# Tuning a minibinder against a winged helix-turn-helix protein

The target is a winged helix-turn-helix domain-containing protein from Halobacteria: MAHLENVTADELRGLLDEVEGKRPTQRLMLALNYKEESVTQPTLAARYGVSEGTVHNWLARLDRLETEPPEEVLYDQKRGPKPGQSRALSPDQLDRLAAALHDAPTAVGYDATAWTTTLAQRYIAETFDVEYCRRHVRRLMSEAGLSCTTTRTRSVAAGTETDGRRDRVWSATRS

The starting minibinder has 76 residues: PPPPSPEELARAQERVDRILRKLADEFRREGPEAWHRTIEAIYHFLARYLLRDPRFTEEQIREMFERSLAKFPPPQ

Modelled complex:
Amino acid sequence: MAHLENVTADELRGLLDEVEGKRPTQRLMLALNYKEESVTQPTLAARYGVSEGTVHNWLARLDRLETEPPEEVLYDQKRGPKPGQSRALSPDQLDRLAAALHDAPTAVGYDATAWTTTLAQRYIAETFDVEYCRRHVRRLMSEAGLSCTTTRTRSVAAGTETDGRRDRVWSATRS
Amino acid sequence: PPPPSPEELARAQERVDRILRKLADEFRREGPEAWHRTIEAIYHFLARYLLRDPRFTEEQIREMFERSLAKFPPPQ
Repeated sequence: MAHLENVTADELRGLLDEVEGKRPTQRLMLALNYKEESVTQPTLAARYGVSEGTVHNWLARLDRLETEPPEEVLYDQKRGPKPGQSRALSPDQLDRLAAALHDAPTAVGYDATAWTTTLAQRYIAETFDVEYCRRHVRRLMSEAGLSCTTTRTRSVAAGTETDGRRDRVWSATRS
Repeated sequence: PPPPSPEELARAQERVDRILRKLADEFRREGPEAWHRTIEAIYHFLARYLLRDPRFTEEQIREMFERSLAKFPPPQ
């Protein structure tokens, strides 16, 4: 699928000079790579340390520059305009999250054989620009149809169960 | 091609510094692996797109990048 057909490299460079924040900067850098070199989306995913789905989403987001103000396209800070209200993923974003979690992390470009809470937290932040705490990420993984394959673990060597932050391995439920 | 003017070199250096400044605080929070990967992506970007004036040599681009990196040390 072709991207950025109606957005010039010069426009992207100008926006890069003005933009703030990591995600907008990375999106514009990746878009310039895509527009100015014959590079595959898997190569861009590896280069920027994100999933292939993230690369596609970033390119599709920037396609909106043709018809939308850059402020609305480049930044996610407009979500959650009400103080104190948690930022929620849209139903479409939840469907995309669930689909990604039902595949191995390698399918989206991570060097891991199984999803953990930490890895899913990272994926959500990279893909949807939302930072959730681990408890919220666990809830989303359960709602997506995954279950933790490890029950509560006590370290025998340490003789305590204070390590409540252990990353659990998640897998899709069979039912 | 003739070498870039001192003004063009200074402008190019400023753009490199600005990109690294935008990224440094965020990637420090994410750790050294994210920082390392981002640094490699920035170098490829600078060599191809931000400074794609053929008058800039690869060595000049590398020097600008290294000069900027010294200002924004990696996490930990």

The site is largely helical. Binder helix 1 lies against target D17, K22, T25 and Q26, while helix 2 runs from target R47 and Y48 across hydrophobic L16, M29 and L32 to charged R13, E36 and E37.

None of these binders has been made or assayed, so every structure and outcome is a prediction. Each design is built from, and compared with, the best so far, called the template.

## The polar rim of the site

R37Y/R52E replaces two binder arginines: R37 rests on target Y48 and G49, and R52 forms a salt bridge with target E36 beside R13. The design scores below the template. Its pose is too uncertain to reveal new contacts, though putting an acid where a base paired with target E36 may contribute.

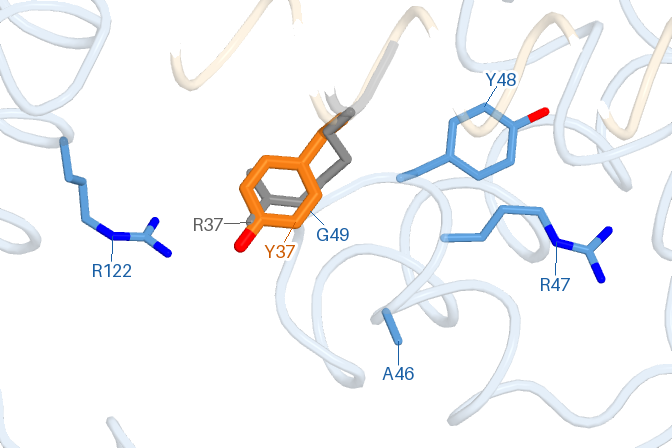
R37Y near target R47, Y48 and G49, with the old side chain gray, the new one orange and target residues blue. These views use one predicted model apiece and draw its polar contacts as dashes; the text follows the consensus of the predictions, so the two can differ.

E26F/E30W puts aromatics in place of two binder glutamates that touch target K22, E30 through a salt bridge. Predicted affinity falls. No reliable pose emerges, but removing two negative charges beside a lysine is a plausible cost.

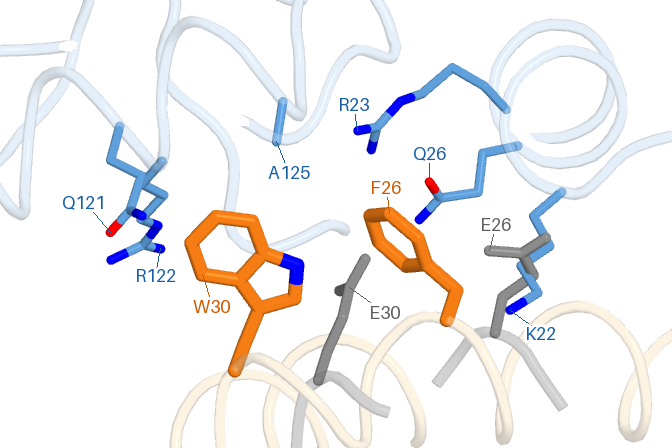
E26F/E30W with target K22, R23, Q26 and R122.

R18V/A41S changes binder R18, which grazes target D17, and binder A41, which sits against target R47 and Y48. The modelled interaction gets weaker. The binder cannot be placed with confidence, leaving the cause unresolved.

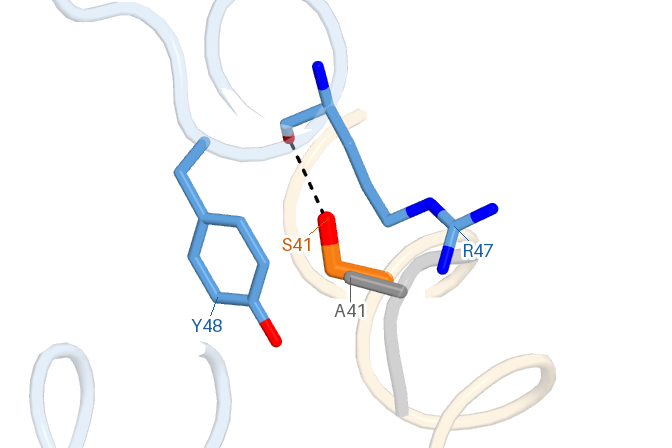
A41S beside target R47 and Y48.

Y49E exchanges a binder tyrosine lying on target L32 for glutamate. Predicted affinity rises sharply, and this design becomes the template. E49 forms a salt bridge with target R13, which probably outweighs its closeness to acidic target E36. Binder H44 gains hydrogen bonds to target E37 and R47, and binder R48 to the target E36 backbone, while binder R15 and R52 lose their salt bridges. A residue touching a hydrophobic patch can thus be more useful reaching for a neighboring charge.

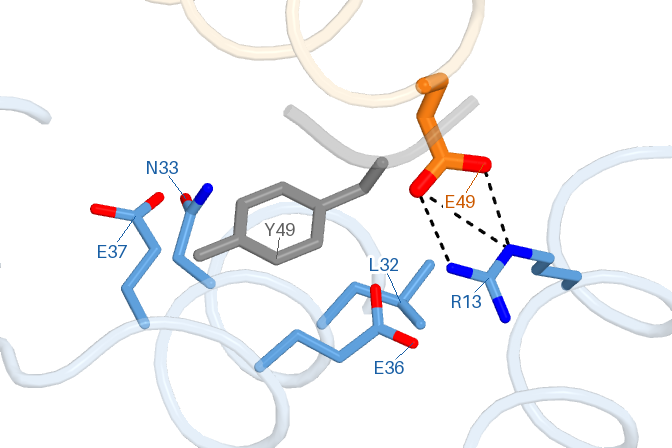
Y49E among target R13, L32, E36 and E37.

## Helix 2 and the surface around target Y48

F27S/R37T shortens binder F27, which leans on target K22 and Q26, and binder R37, now against target R47 and G49. Predicted affinity is essentially unchanged, so the template stays. S27 hydrogen-bonds to target K22 and T37 meets target Y48, while binder H44 loses its bond to target E37. Gains and losses may cancel.

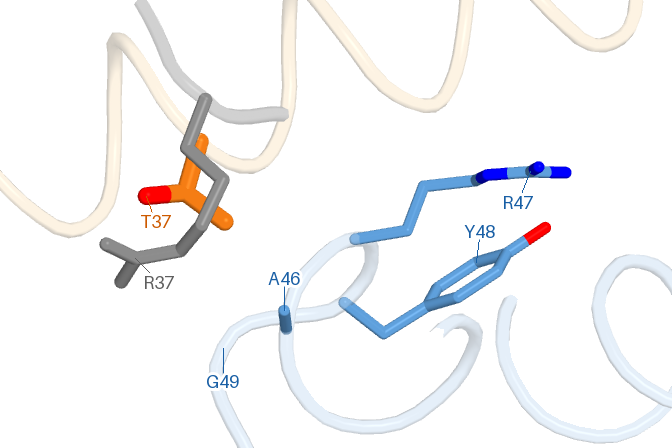
R37T beside target A46, R47, Y48 and G49.

E30Q/R37T pairs the same threonine with a neutral replacement for binder E30, the salt-bridge partner of target K22. The modelled interface deteriorates. Q30 only brushes target R122, and T37 skims target A46 through G49. The likely cost is a charge pair surrendered with no new bond in its place.

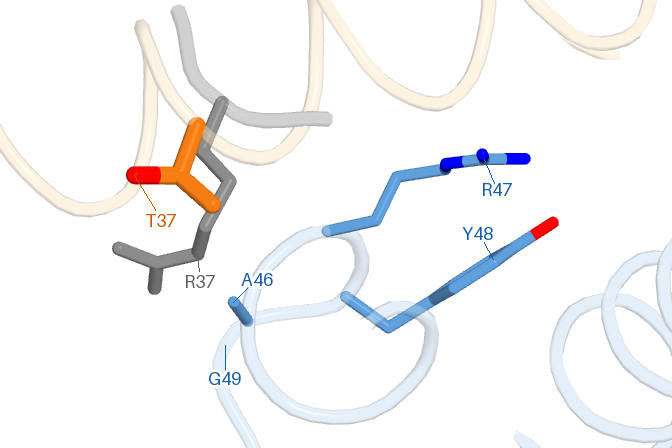
R37T with the target stretch from A46 to G49.

A41N/F45V enlarges binder A41, next to target Y48, and shrinks binder F45, which spans target L16, M29 and L32. This design scores far below the template. N41 bonds to the target R47 backbone, but V45 no longer reaches target L16, and binder H44 loses its contacts with target E37 and R47. One added hydrogen bond apparently cannot repay those losses, though either substitution could be responsible.

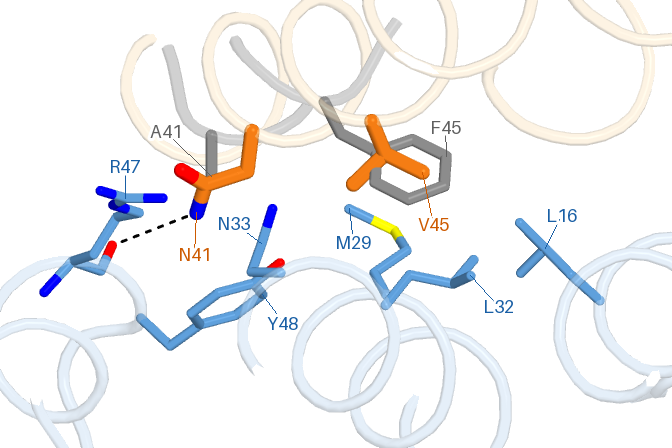
A41N/F45V facing target L16, M29, L32, R47 and Y48.

I19L/R37E alters binder I19, which touches target L16, and reverses the charge of binder R37, beside target R47 and G49. The modelled interaction gets much weaker. L19 makes only glancing contact with target T25 and M29, and E37 finds no stable partner. Lost packing on both helices may explain the decline.

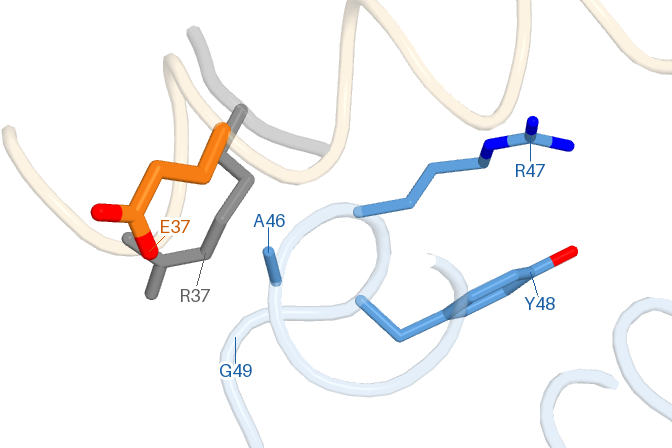
R37E near target R47, Y48 and G49.

## The pocket around target K22

F27S/I42A removes the binder ring lying on target K22 and Q26 and trims binder I42, which scarcely reaches target M29. The modelled interface improves, and both substitutions enter the template. S27 and binder T38 now each hydrogen-bond to target K22, while A42 remains marginal. Smaller side chains may let the lysine settle between two hydroxyl groups. Because F27S brought no net gain alongside R37T, the credit belongs to the pair.

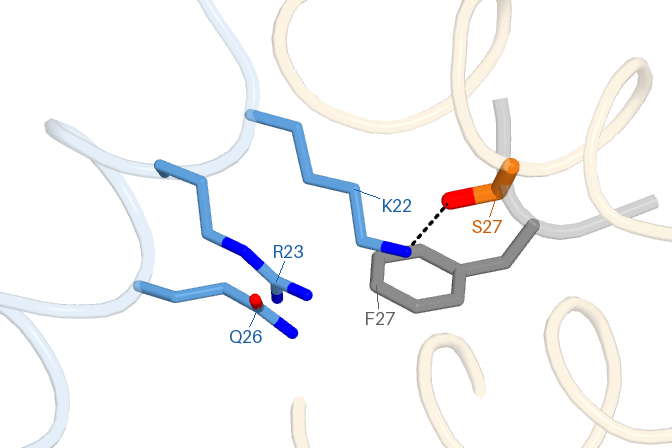
F27S beside target K22, R23 and Q26.

L23D/T38K introduces charges at binder L23, which contacts target K22 and T25, and at binder T38, bonded to that same lysine. Predicted affinity falls steeply. D23 touches only target K22, K38 has no lasting contact, and binder S27 loses its hydrogen bond too. K38 probably repels the target lysine, while aspartate cannot supply leucine's nonpolar surface.

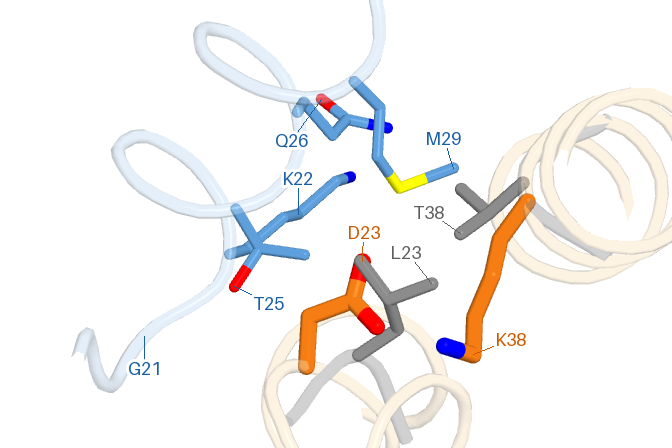
L23D/T38K around target K22, T25, Q26 and M29.

T38K/E49R places positive charges at binder T38, a partner of target K22, and binder E49, the partner of target R13. The design scores far below the template and has no trustworthy pose. Repulsion is a reasonable inference, since both new side chains would face their own charge.

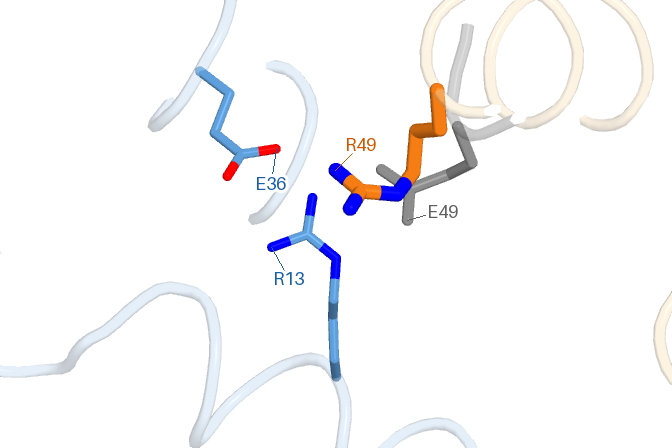
E49R near target R13 and E36, with the variant laid onto the template's pose.

## The hydrophobic patch at target L16, M29 and L32

F45V changes only the binder phenylalanine that covers target L16, M29 and L32. The modelled interaction gets weaker. Of those three, V45 retains just M29, and binder T38 also lets go of target K22. Valine is hydrophobic but seems too short to bridge the patch. The steeper drop with A41N/F45V hints that N41 adds a penalty, although the templates differ.

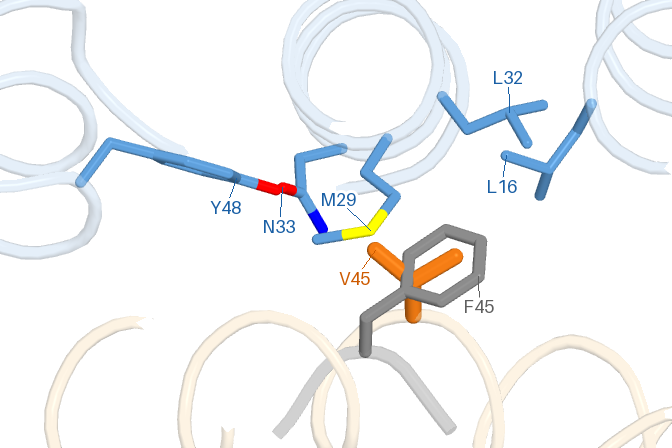
F45V facing target L16, M29 and L32.

L23I/F45G reshapes binder L23, against target K22 and T25, and removes the F45 side chain from the hydrophobic patch altogether. Predicted affinity falls. I23 keeps only target T25, and G45 makes a backbone hydrogen bond to target N33. Uncovering the patch is the likely cost, consistent with F45V, though L23I may contribute.

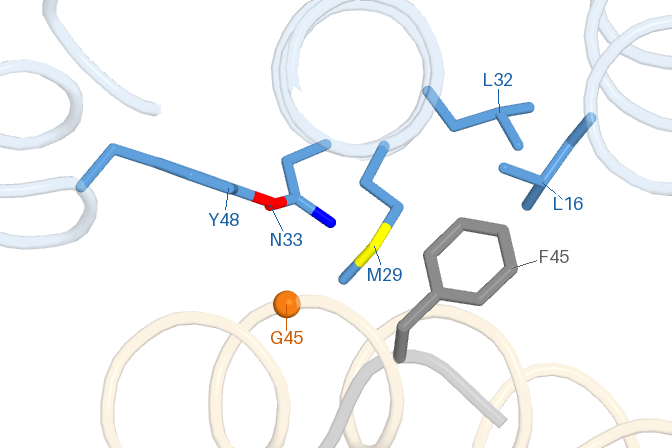
F45G with target L16, M29, L32 and N33.

## The binder face between target K22 and Y48

E30Q/R37T is now applied to the template carrying S27 and A42, in which binder E30 pairs with target K22 and binder R37 rests on target Y48 and G49. The modelled interaction gets stronger, and both substitutions are kept. Q30 hydrogen-bonds to target K22, and T37 sits against target Y48. The same pair lowered predicted affinity earlier, so its value depends on the background. Perhaps binder S27 and T38 now hold the lysine where glutamine can reach it.

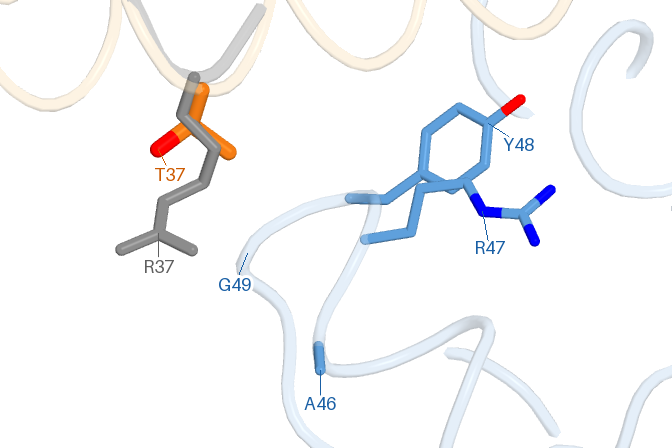
R37T alongside target R47, Y48 and G49.

L23F/A34L enlarges binder L23, which now touches target K22, T25 and M29, and binder A34, at the fringe of target K22. The modelled interface deteriorates markedly. F23 keeps those three partners and adds target Q26, while L34 makes no consistent contact. These contacts do not explain so large a loss, though crowding is possible.

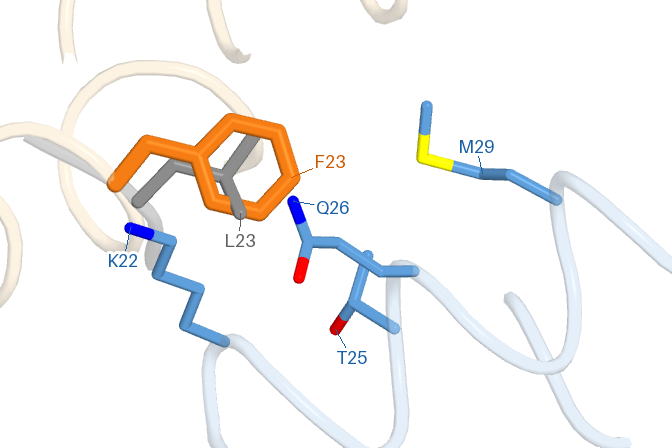
L23F with target K22, T25, Q26 and M29, the old binder laid onto the new pose.

## The interface as a whole

The best design carries F27S/E30Q/R37T/I42A/Y49E and scores far above the start: PPPPSPEELARAQERVDRILRKLADESRRQGPEAWHTTIEAAYHFLARELLRDPRFTEEQIREMFERSLAKFPPPQ

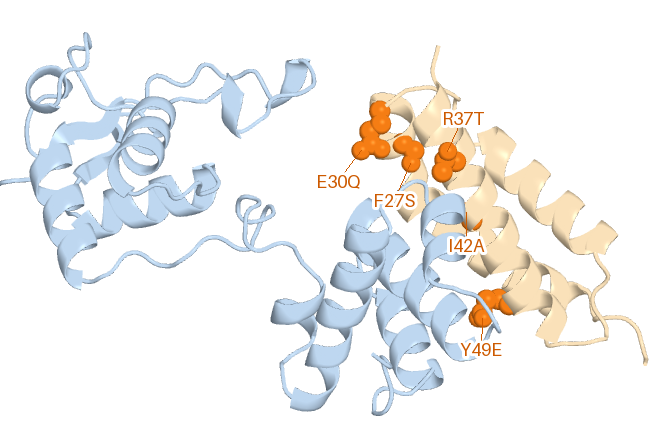
The final complex, with the target pale blue, the binder pale orange and side chains that differ from the start as orange spheres.

The predictions favor a hydrophobic center flanked by well-matched polar groups. On the binder, that means a large nonpolar side chain, F45, spanning target L16, M29 and L32, and an acid, E49, opposite target R13. These two preferences have the clearest support, each coming from a single substitution.

Around target K22, the models favor neutral hydrogen-bond partners at binder S27, Q30 and T38, together with L23 for packing and a small A42. Compact binder T37 and A41 suit target Y48 in this background. These choices were evaluated only in pairs and are best kept as a set. Binder I19 adds packing on target L16, binder K22 bonds to the target backbone, and binder H44, R48 and R52 engage target R47, E37 and E36, respectively.

The predictions argue against shrinking binder F45. They also disfavor combinations that put positive charge at binder 38 or 49, acids at 23 or 37, aromatics around target K22, or larger polar side chains at binder 41.